# Antibody Fv variants against a bacterial integron gene cassette protein

Target sequence: MNYKVKLSLIVRDVDKTCFCSGSKELNLPFAPFSGLRLHEEMQVYTLAAVGWADHEQCFYGSIEISEELLPDGDLIDMDFLVETAKSTGWVGFNKIHKAQV

Starting Fv, with heavy and light chains each numbered sequentially: VH: QVQLVQSGAEVKKPGASVKVSCKGSGYTIFNDFIHWVRQAPGQRLEWIGEIFSADGITYYNQKFKGRVTLTVDISASTAYMELSSLRSEDTAVYYCARAVDTDELPHVMDVWGQGTLVTVSS VL: DVVMTQSPLSLPVTPGEPASISCRSSQSLVEKRGKQLFNWYLQKPGQSPQLLIYGVSNRFSGVPDRFSGSGSGTDFTLKISRVEAEDVGVYYCMQGNIDPDTFGQGTKVEIK

Folding the sequences together gives this model.
């Protein structure tokens, strides 16, 4: 039995002044739950909100990640996070939402 | 078919508030941005704001000076726009529109509601 | 705010003839990734706006191929190769790159 799951991925900059978002659809052999860790090639995504969309007969969930400043001064930036996500089938990230002034 | 169905016309007095609903039909509002746009009689379309349905993050046009509140109830597949401290210049048709962000449709308002006329008169 | 300026604001046409609408943004819409969130909408009399062109030049599903979009940066054009009676209404350009989203004044296309 496979469960259809629609996921959204929110990517924020380190200062939380902007974000972009993407999505992925997948099938799981089990029902997803809040706190589930999805291990992908270069990233682990932890599901936060999880729900069931009865009309669409699918689960939905959201994930939030942020840029990270490493101890050695290297920045894991938004472009890297987005490119990494796209390499494993995430789509979108076409609009950068910026903090309102 | 995928549709956005809005609540009916409203008549309000200055200083009152109005809350317009926008219900997804044929799909559940999730992983979408819901935009709100208005059009005063004879005027151009004016963007009010947007809400990301997945987590409720909102962005507002500063013109409304904190008078607008956008919310989504995923369980009811319904988005809401509340506009407070109404003025006569707020008389307009208010539209909701969904935007999807995919490789094929990069953050595009592809489905629009039918519009809700809000009339503010003394 | 990015000001979107359309020209002309009124466009009487004879059926079968071409039409062209210009839209100029007050700021460049070129992005780091090269995506320009520039769209054209048509509002027919008594109706909600409907999407015609997105991403400068892509026709939305179901839009006839007589409609085409072009441009980049600050200058954009919508062309209708042969106007039909059902093409009447008000055409709006819109940018989504720079908050707030903004629309042009509208171009009213009508049969003369």

All structures and binding outcomes here are computed predictions, not measurements.

## Round 1: heavy Glu50→Ser

With heavy Glu50→Ser, predicted affinity stays about where it was. In CDR-H2, the glutamate forms a salt bridge with target Lys95 and a hydrogen bond to target His97, while serine makes no lasting contact. New contacts elsewhere may compensate, including a hydrogen bond from heavy Tyr59 to the same histidine. The starting design remains the incumbent.

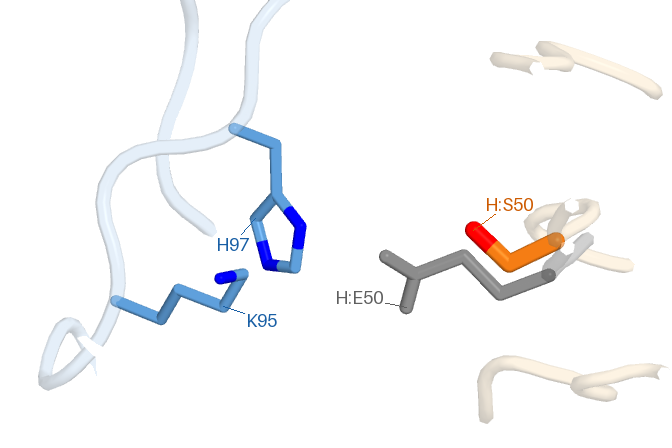
Heavy Glu50→Ser, with the old side chain in gray, the new one in orange, and target Lys95 and His97 in blue. The close-ups each come from a single predicted structure, whose polar contacts are dashed; the text goes by what most predictions agree on, which may be fewer bonds.

## Round 2: heavy His107→Leu

Computationally, the Fv carrying heavy His107→Leu binds better than the incumbent. The CDR-H3 histidine rests against target Lys95, and leucine reaches both that lysine and target His97. A nonpolar side chain may fit their surfaces well enough to outweigh the accompanying loss of the heavy Glu50 salt bridge. The mutation is carried forward.

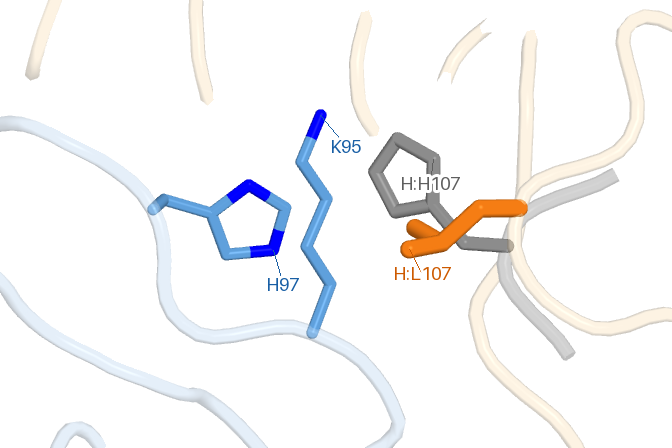
Heavy His107→Leu beside target Lys95 and His97.

## Round 3: heavy Asp101→Tyr

If heavy Asp101→Tyr is applied, binding is expected to drop sharply. This CDR-H3 aspartate lies against target Gly92 and Asn94, hydrogen bonding to the backbone of target Phe93 and Asn94 and to the latter's side chain. The tyrosine variant cannot be placed reliably, plausibly because a bulky ring cannot reproduce that close polar network. Aspartate stays.

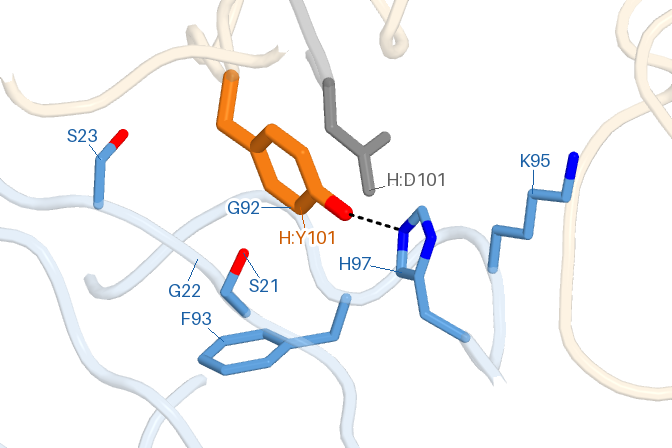
Heavy Asp101→Tyr among target Ser21, Gly92, Phe93, Lys95 and His97.

## Round 4: heavy Tyr59→Leu

The Fv with heavy Tyr59→Leu is predicted to be a comparable hit to the incumbent. Tyrosine, in CDR-H2, touches target Lys98 and Gln100, whereas leucine keeps only the glutamine contact. The ring and hydroxyl appear dispensable in this setting, but the incumbent stands.

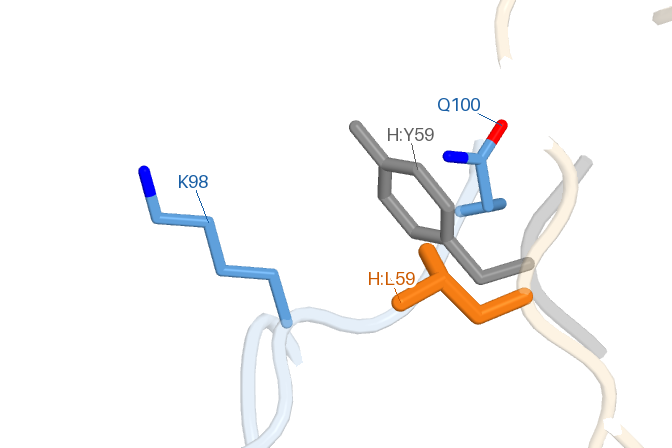
Heavy Tyr59→Leu with target Lys98 and Gln100.

## Round 5: light Asn97→Thr

Light Asn97→Thr gives a better predicted binder. Both versions of this CDR-L3 residue only graze target Lys95, so direct contacts do not explain the gain. Nearby, light Asp99 now settles against target Lys98, which suggests an indirect effect on the loop's shape. This variant becomes the incumbent.

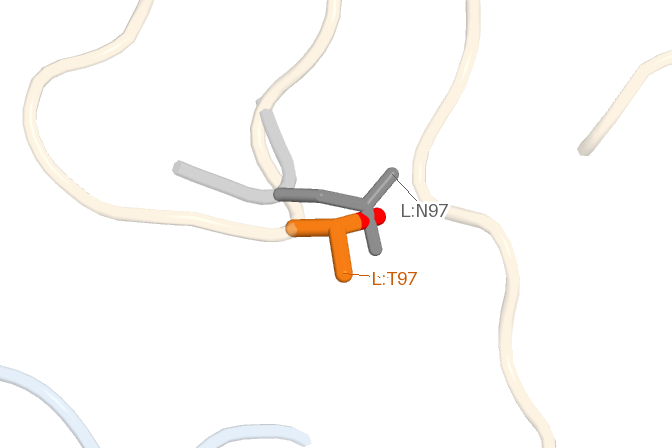
Light Asn97→Thr, with no target residue near enough to draw.

## Round 6: heavy Phe30→Gln

When heavy Phe30→Gln is introduced, modelled binding declines steeply. The CDR-H1 phenylalanine leans on target Tyr60. Glutamine keeps that contact and adds a hydrogen bond to target Glu56, while heavy Asp55 gains a salt bridge with target Arg12.

However, hydrogen bonds from heavy Asn31 to target Ser8 and heavy Glu50 to target His97 disappear, along with heavy Ile57's contact with target Ala99. The aromatic ring may help seat the heavy chain in a way a flexible amide cannot. Phenylalanine is retained.

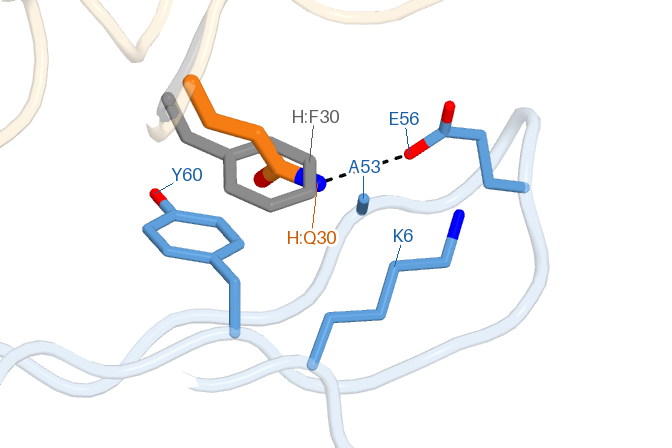
Heavy Phe30→Gln near target Lys6, Ala53, Glu56 and Tyr60.

## Round 7: heavy Tyr59→Asp

With heavy Tyr59→Asp, computed affinity falls. Packing against target Lys98 and Gln100 gives way to a hydrogen bond to the glutamine. Heavy Tyr60 also stops resting on that glutamine, and light Asp99 loses its hydrogen bond to the lysine's backbone. The new bond apparently cannot repay the disruption around it, and the mutation is dropped.

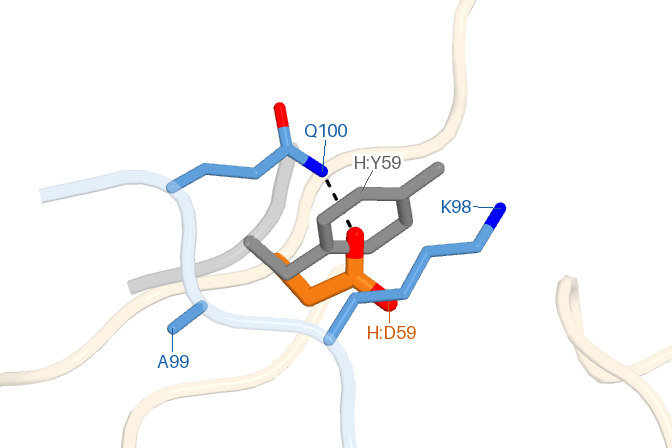
Heavy Tyr59→Asp alongside target Lys98, Ala99 and Gln100.

## Round 8: heavy Glu50→Ser

Computationally, the current Fv carrying heavy Glu50→Ser binds far less well than the incumbent. Serine again gives up the hydrogen bond to target His97. This time light Asp99 also lets go of target Lys98, and heavy Thr28 loses a backbone hydrogen bond to target Glu56. Gains elsewhere, including a salt bridge from heavy Asp55 to target Arg12, do not appear to compensate.

The same mutation is neutral in round 1, so its cost seems to depend on heavy Leu107, light Thr97 or both. Glutamate stays.

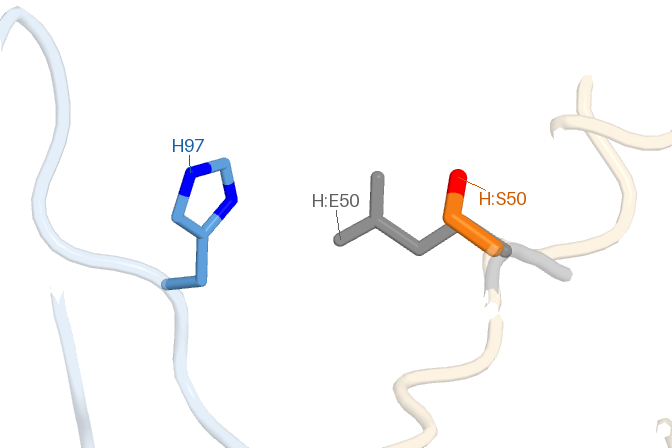
Heavy Glu50→Ser next to target His97.

## Round 9: heavy Asp55→Ala, light Glu31→Asp and light Arg33→Tyr

The Fv with heavy Asp55→Ala, light Glu31→Asp and light Arg33→Tyr is a stronger predicted hit than the incumbent. In CDR-H2, alanine preserves packing against target Ile10 while removing a negative charge close to target Glu64. In CDR-L1, the new aspartate brushes target Asn94, where glutamate has no stable partner. The tyrosine only skims target Asp79, giving up arginine's salt bridge to it and its contact with target Ile96.

Heavy Thr28 also loses its backbone hydrogen bond to target Glu56. Relief of charge repulsion could explain the net gain, but no mutation is tested alone, so none can take the credit. All three are carried forward.

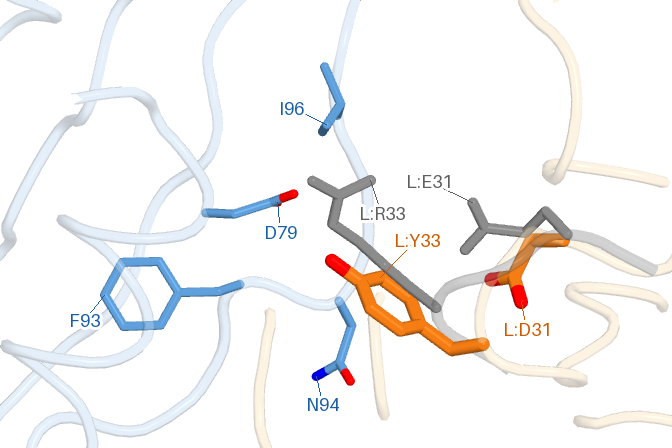
Light Arg33→Tyr and Glu31→Asp with target Asp79, Phe93, Asn94 and Ile96.

## Round 10: heavy Tyr59→Met

Heavy Tyr59→Met gives a worse predicted binder. Tyrosine lies against target Lys98, whereas methionine meets target Phe19 and His97. As with aspartate here, heavy Tyr60 loses its packing against target Gln100, which may matter more than the new contacts. Hydrophobicity alone seems insufficient, and the incumbent is unchanged.

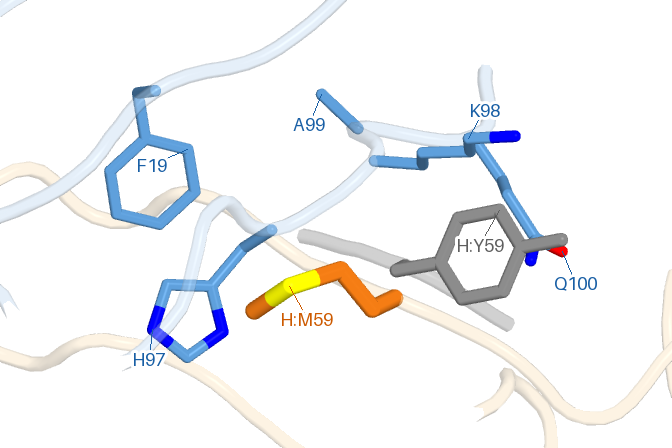
Heavy Tyr59→Met among target Phe19, His97, Lys98, Ala99 and Gln100.

## Round 11: heavy Phe33→Met

When heavy Phe33→Met is introduced, predicted binding holds roughly steady. The CDR-H1 ring contacts target Phe19 and His97, and methionine retains only the histidine. That remaining packing, perhaps helped by a new hydrogen bond from light Tyr33 to target Asp79, seems to suffice. The incumbent keeps phenylalanine.

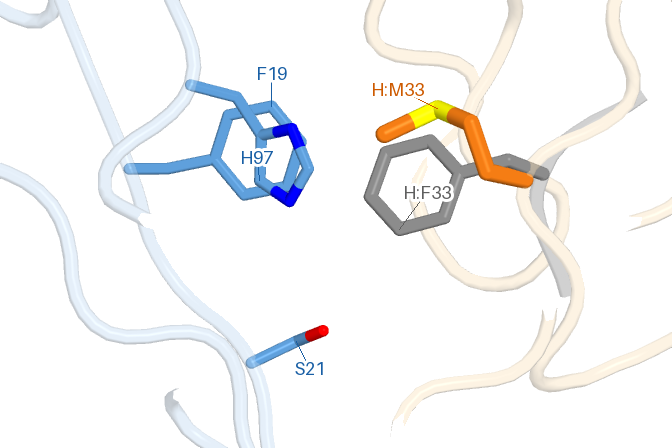
Heavy Phe33→Met beside target Phe19, Ser21 and His97.

## Round 12: heavy Pro106→Thr

With heavy Pro106→Thr, modelled affinity falls. Either residue sits against target Asn94, but with threonine the neighboring heavy Leu107 no longer does. Proline's restricted backbone may hold CDR-H3 in a shape that lets both positions reach the asparagine. Proline is retained.

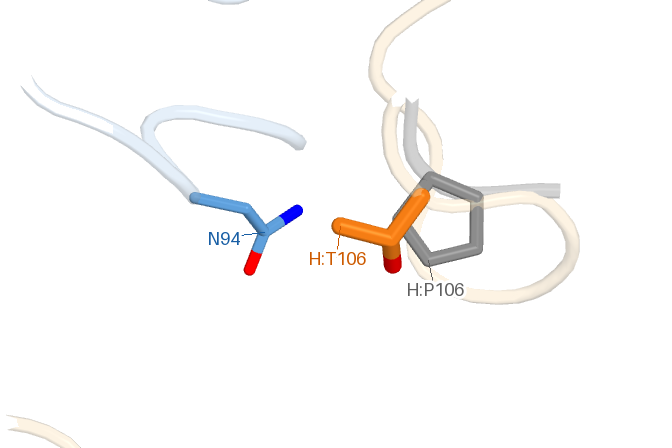
Heavy Pro106→Thr next to target Asn94.

## Round 13: heavy Glu50→Tyr

Computationally, the Fv carrying heavy Glu50→Tyr binds comparably to the incumbent. The hydrogen bond to target His97 is exchanged for packing against target Phe19 and a hydrogen bond to the backbone of target Lys98. Heavy Thr28 also gains a hydrogen bond to target Glu56. Unlike serine, tyrosine supplies replacement contacts of its own, which may make the charge unnecessary. The incumbent stands.

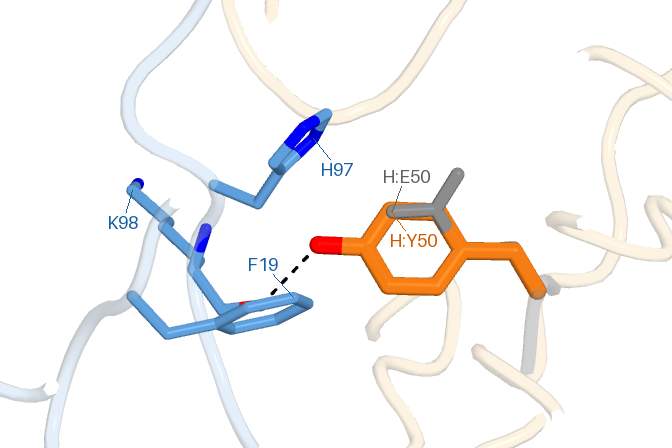
Heavy Glu50→Tyr with target Phe19, His97 and Lys98.

## Round 14: light Thr97→Ser

If light Thr97→Ser is applied, binding is expected to stay about flat. Both small hydroxyl side chains make only glancing contact with target Lys95, so threonine's extra methyl group appears to contribute little. The mutation is not adopted.

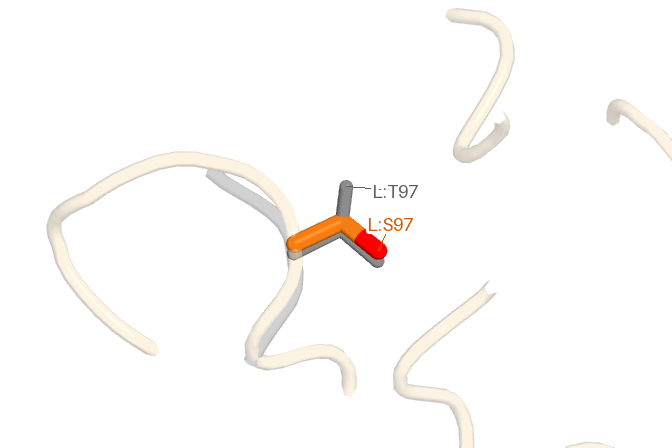
Light Thr97→Ser, with no target residue close enough to show.

## Round 15: heavy Thr58→Val

The Fv with heavy Thr58→Val is predicted to roughly match the incumbent. This CDR-H2 position hydrogen bonds to target Gln100 backbone to backbone, which probably explains why a similarly shaped side chain serves equally well. An added hydrogen bond from heavy Thr28 to target Glu56 brings no evident benefit. Threonine stays.

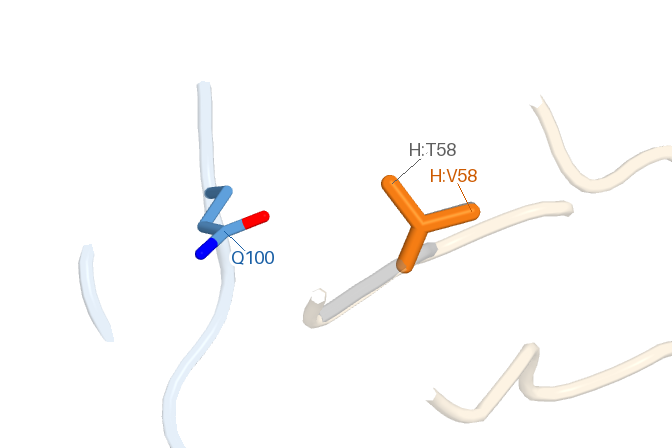
Heavy Thr58→Val beside target Gln100.

## Round 16: light Lys32→Arg

Light Lys32→Arg brings no clear change in computed binding. Both positive side chains form a salt bridge from CDR-L1 to target Asp79, and arginine also touches target Ile96. With the charge pair preserved, the extra packing seems to add little. Lysine is kept.

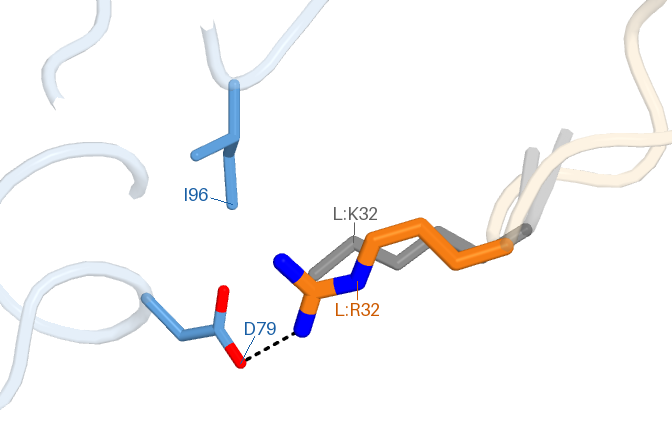
Light Lys32→Arg near target Asp79 and Ile96.

## Round 17: heavy Asp101→Trp, heavy Leu107→Gln and light Asp99→Glu

When heavy Asp101→Trp, heavy Leu107→Gln and light Asp99→Glu are introduced together, predicted binding declines severely. In the incumbent, heavy Asp101 hydrogen bonds to target Phe93 and Asn94, and heavy Leu107 lies against target Asn94, Lys95 and His97. Light Asp99 pairs with the charge of target Lys95 and also holds target Lys98.

The variant has no dependable modelled arrangement, so its contacts are unknown. Round 3 makes the bulky tryptophan a suspect, but the three effects cannot be separated. None of the mutations is kept.

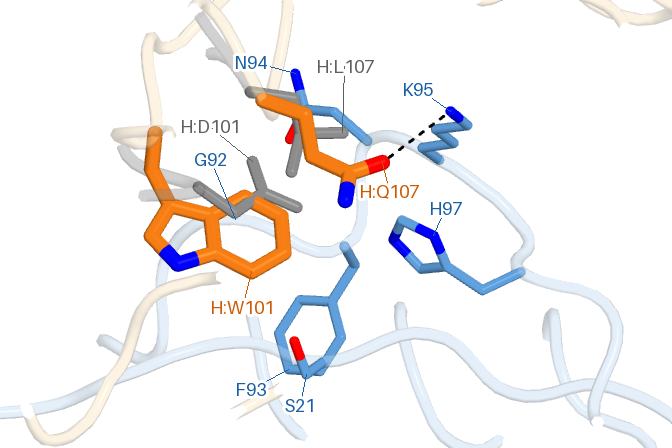
Heavy Asp101→Trp and Leu107→Gln among target Ser21, Gly92, Phe93, Asn94, Lys95 and His97.

## Round 18: heavy Tyr59→Thr

With heavy Tyr59→Thr, predicted affinity falls. Threonine replaces tyrosine's packing against target Lys98 with a hydrogen bond to its backbone, while light Asp99 loses both its hydrogen bond and its packing there. Aspartate, methionine and threonine each disturb another binder residue's contacts and leucine does not, which may explain why only leucine is tolerated. Tyrosine stays.

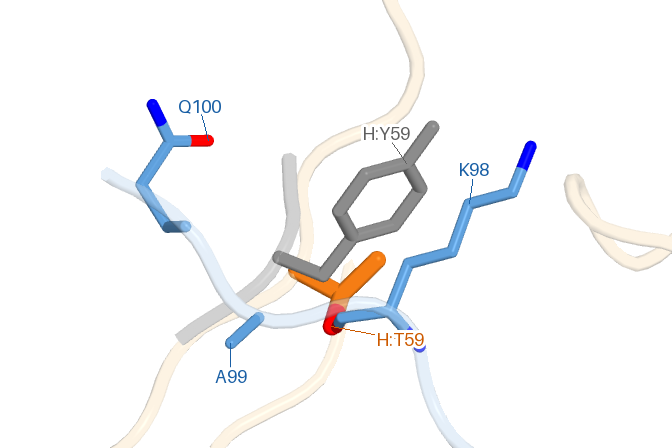
Heavy Tyr59→Thr alongside target Lys98, Ala99 and Gln100.

## The final design

The best design is the incumbent from round 9, predicted to bind far better than the start and modelled with a confident interface. It carries heavy Asp55→Ala and His107→Leu, with light Glu31→Asp, Arg33→Tyr and Asn97→Thr.

Final sequence: VH: QVQLVQSGAEVKKPGASVKVSCKGSGYTIFNDFIHWVRQAPGQRLEWIGEIFSAAGITYYNQKFKGRVTLTVDISASTAYMELSSLRSEDTAVYYCARAVDTDELPLVMDVWGQGTLVTVSS VL: DVVMTQSPLSLPVTPGEPASISCRSSQSLVDKYGKQLFNWYLQKPGQSPQLLIYGVSNRFSGVPDRFSGSGSGTDFTLKISRVEAEDVGVYYCMQGTIDPDTFGQGTKVEIK

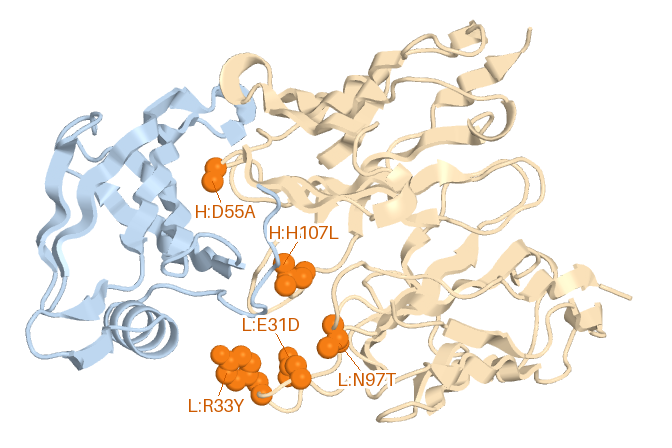
The whole final complex, with the target in pale blue, the binder in pale orange and side chains that differ from the start as orange spheres.

## What the predictions favor

Along the target loop from Gly92 to Gln100, the predictions favor close polar contacts supported by nonpolar packing. Heavy Asp101 supplies hydrogen bonds to the target backbone, while rigid heavy Pro106 and aliphatic heavy Leu107 lie against target Asn94. Light Asp99 and light Asp101 meet the positive charge of target Lys95, though neither is varied alone.

Heavy position 50 is best served by a side chain that reaches the target, such as glutamate or tyrosine. Heavy position 59 suits tyrosine or leucine, which leave neighboring contacts intact. Light position 97 favors threonine or serine, apparently indirectly, and either lysine or arginine at light position 32 pairs with target Asp79.

On the target's strands, the predictions favor phenylalanine at heavy position 30 against target Tyr60, while heavy position 33 accepts phenylalanine or methionine. A small neutral residue at heavy position 55, near target Glu64, is a reasonable choice, although its support comes only from a combined change.

The changes to avoid are bulky aromatics at heavy position 101, glutamine at heavy 30, threonine at heavy 106, and aspartate, methionine or threonine at heavy 59. Serine at heavy position 50 is also disfavored once heavy Leu107 and light Thr97 are in place.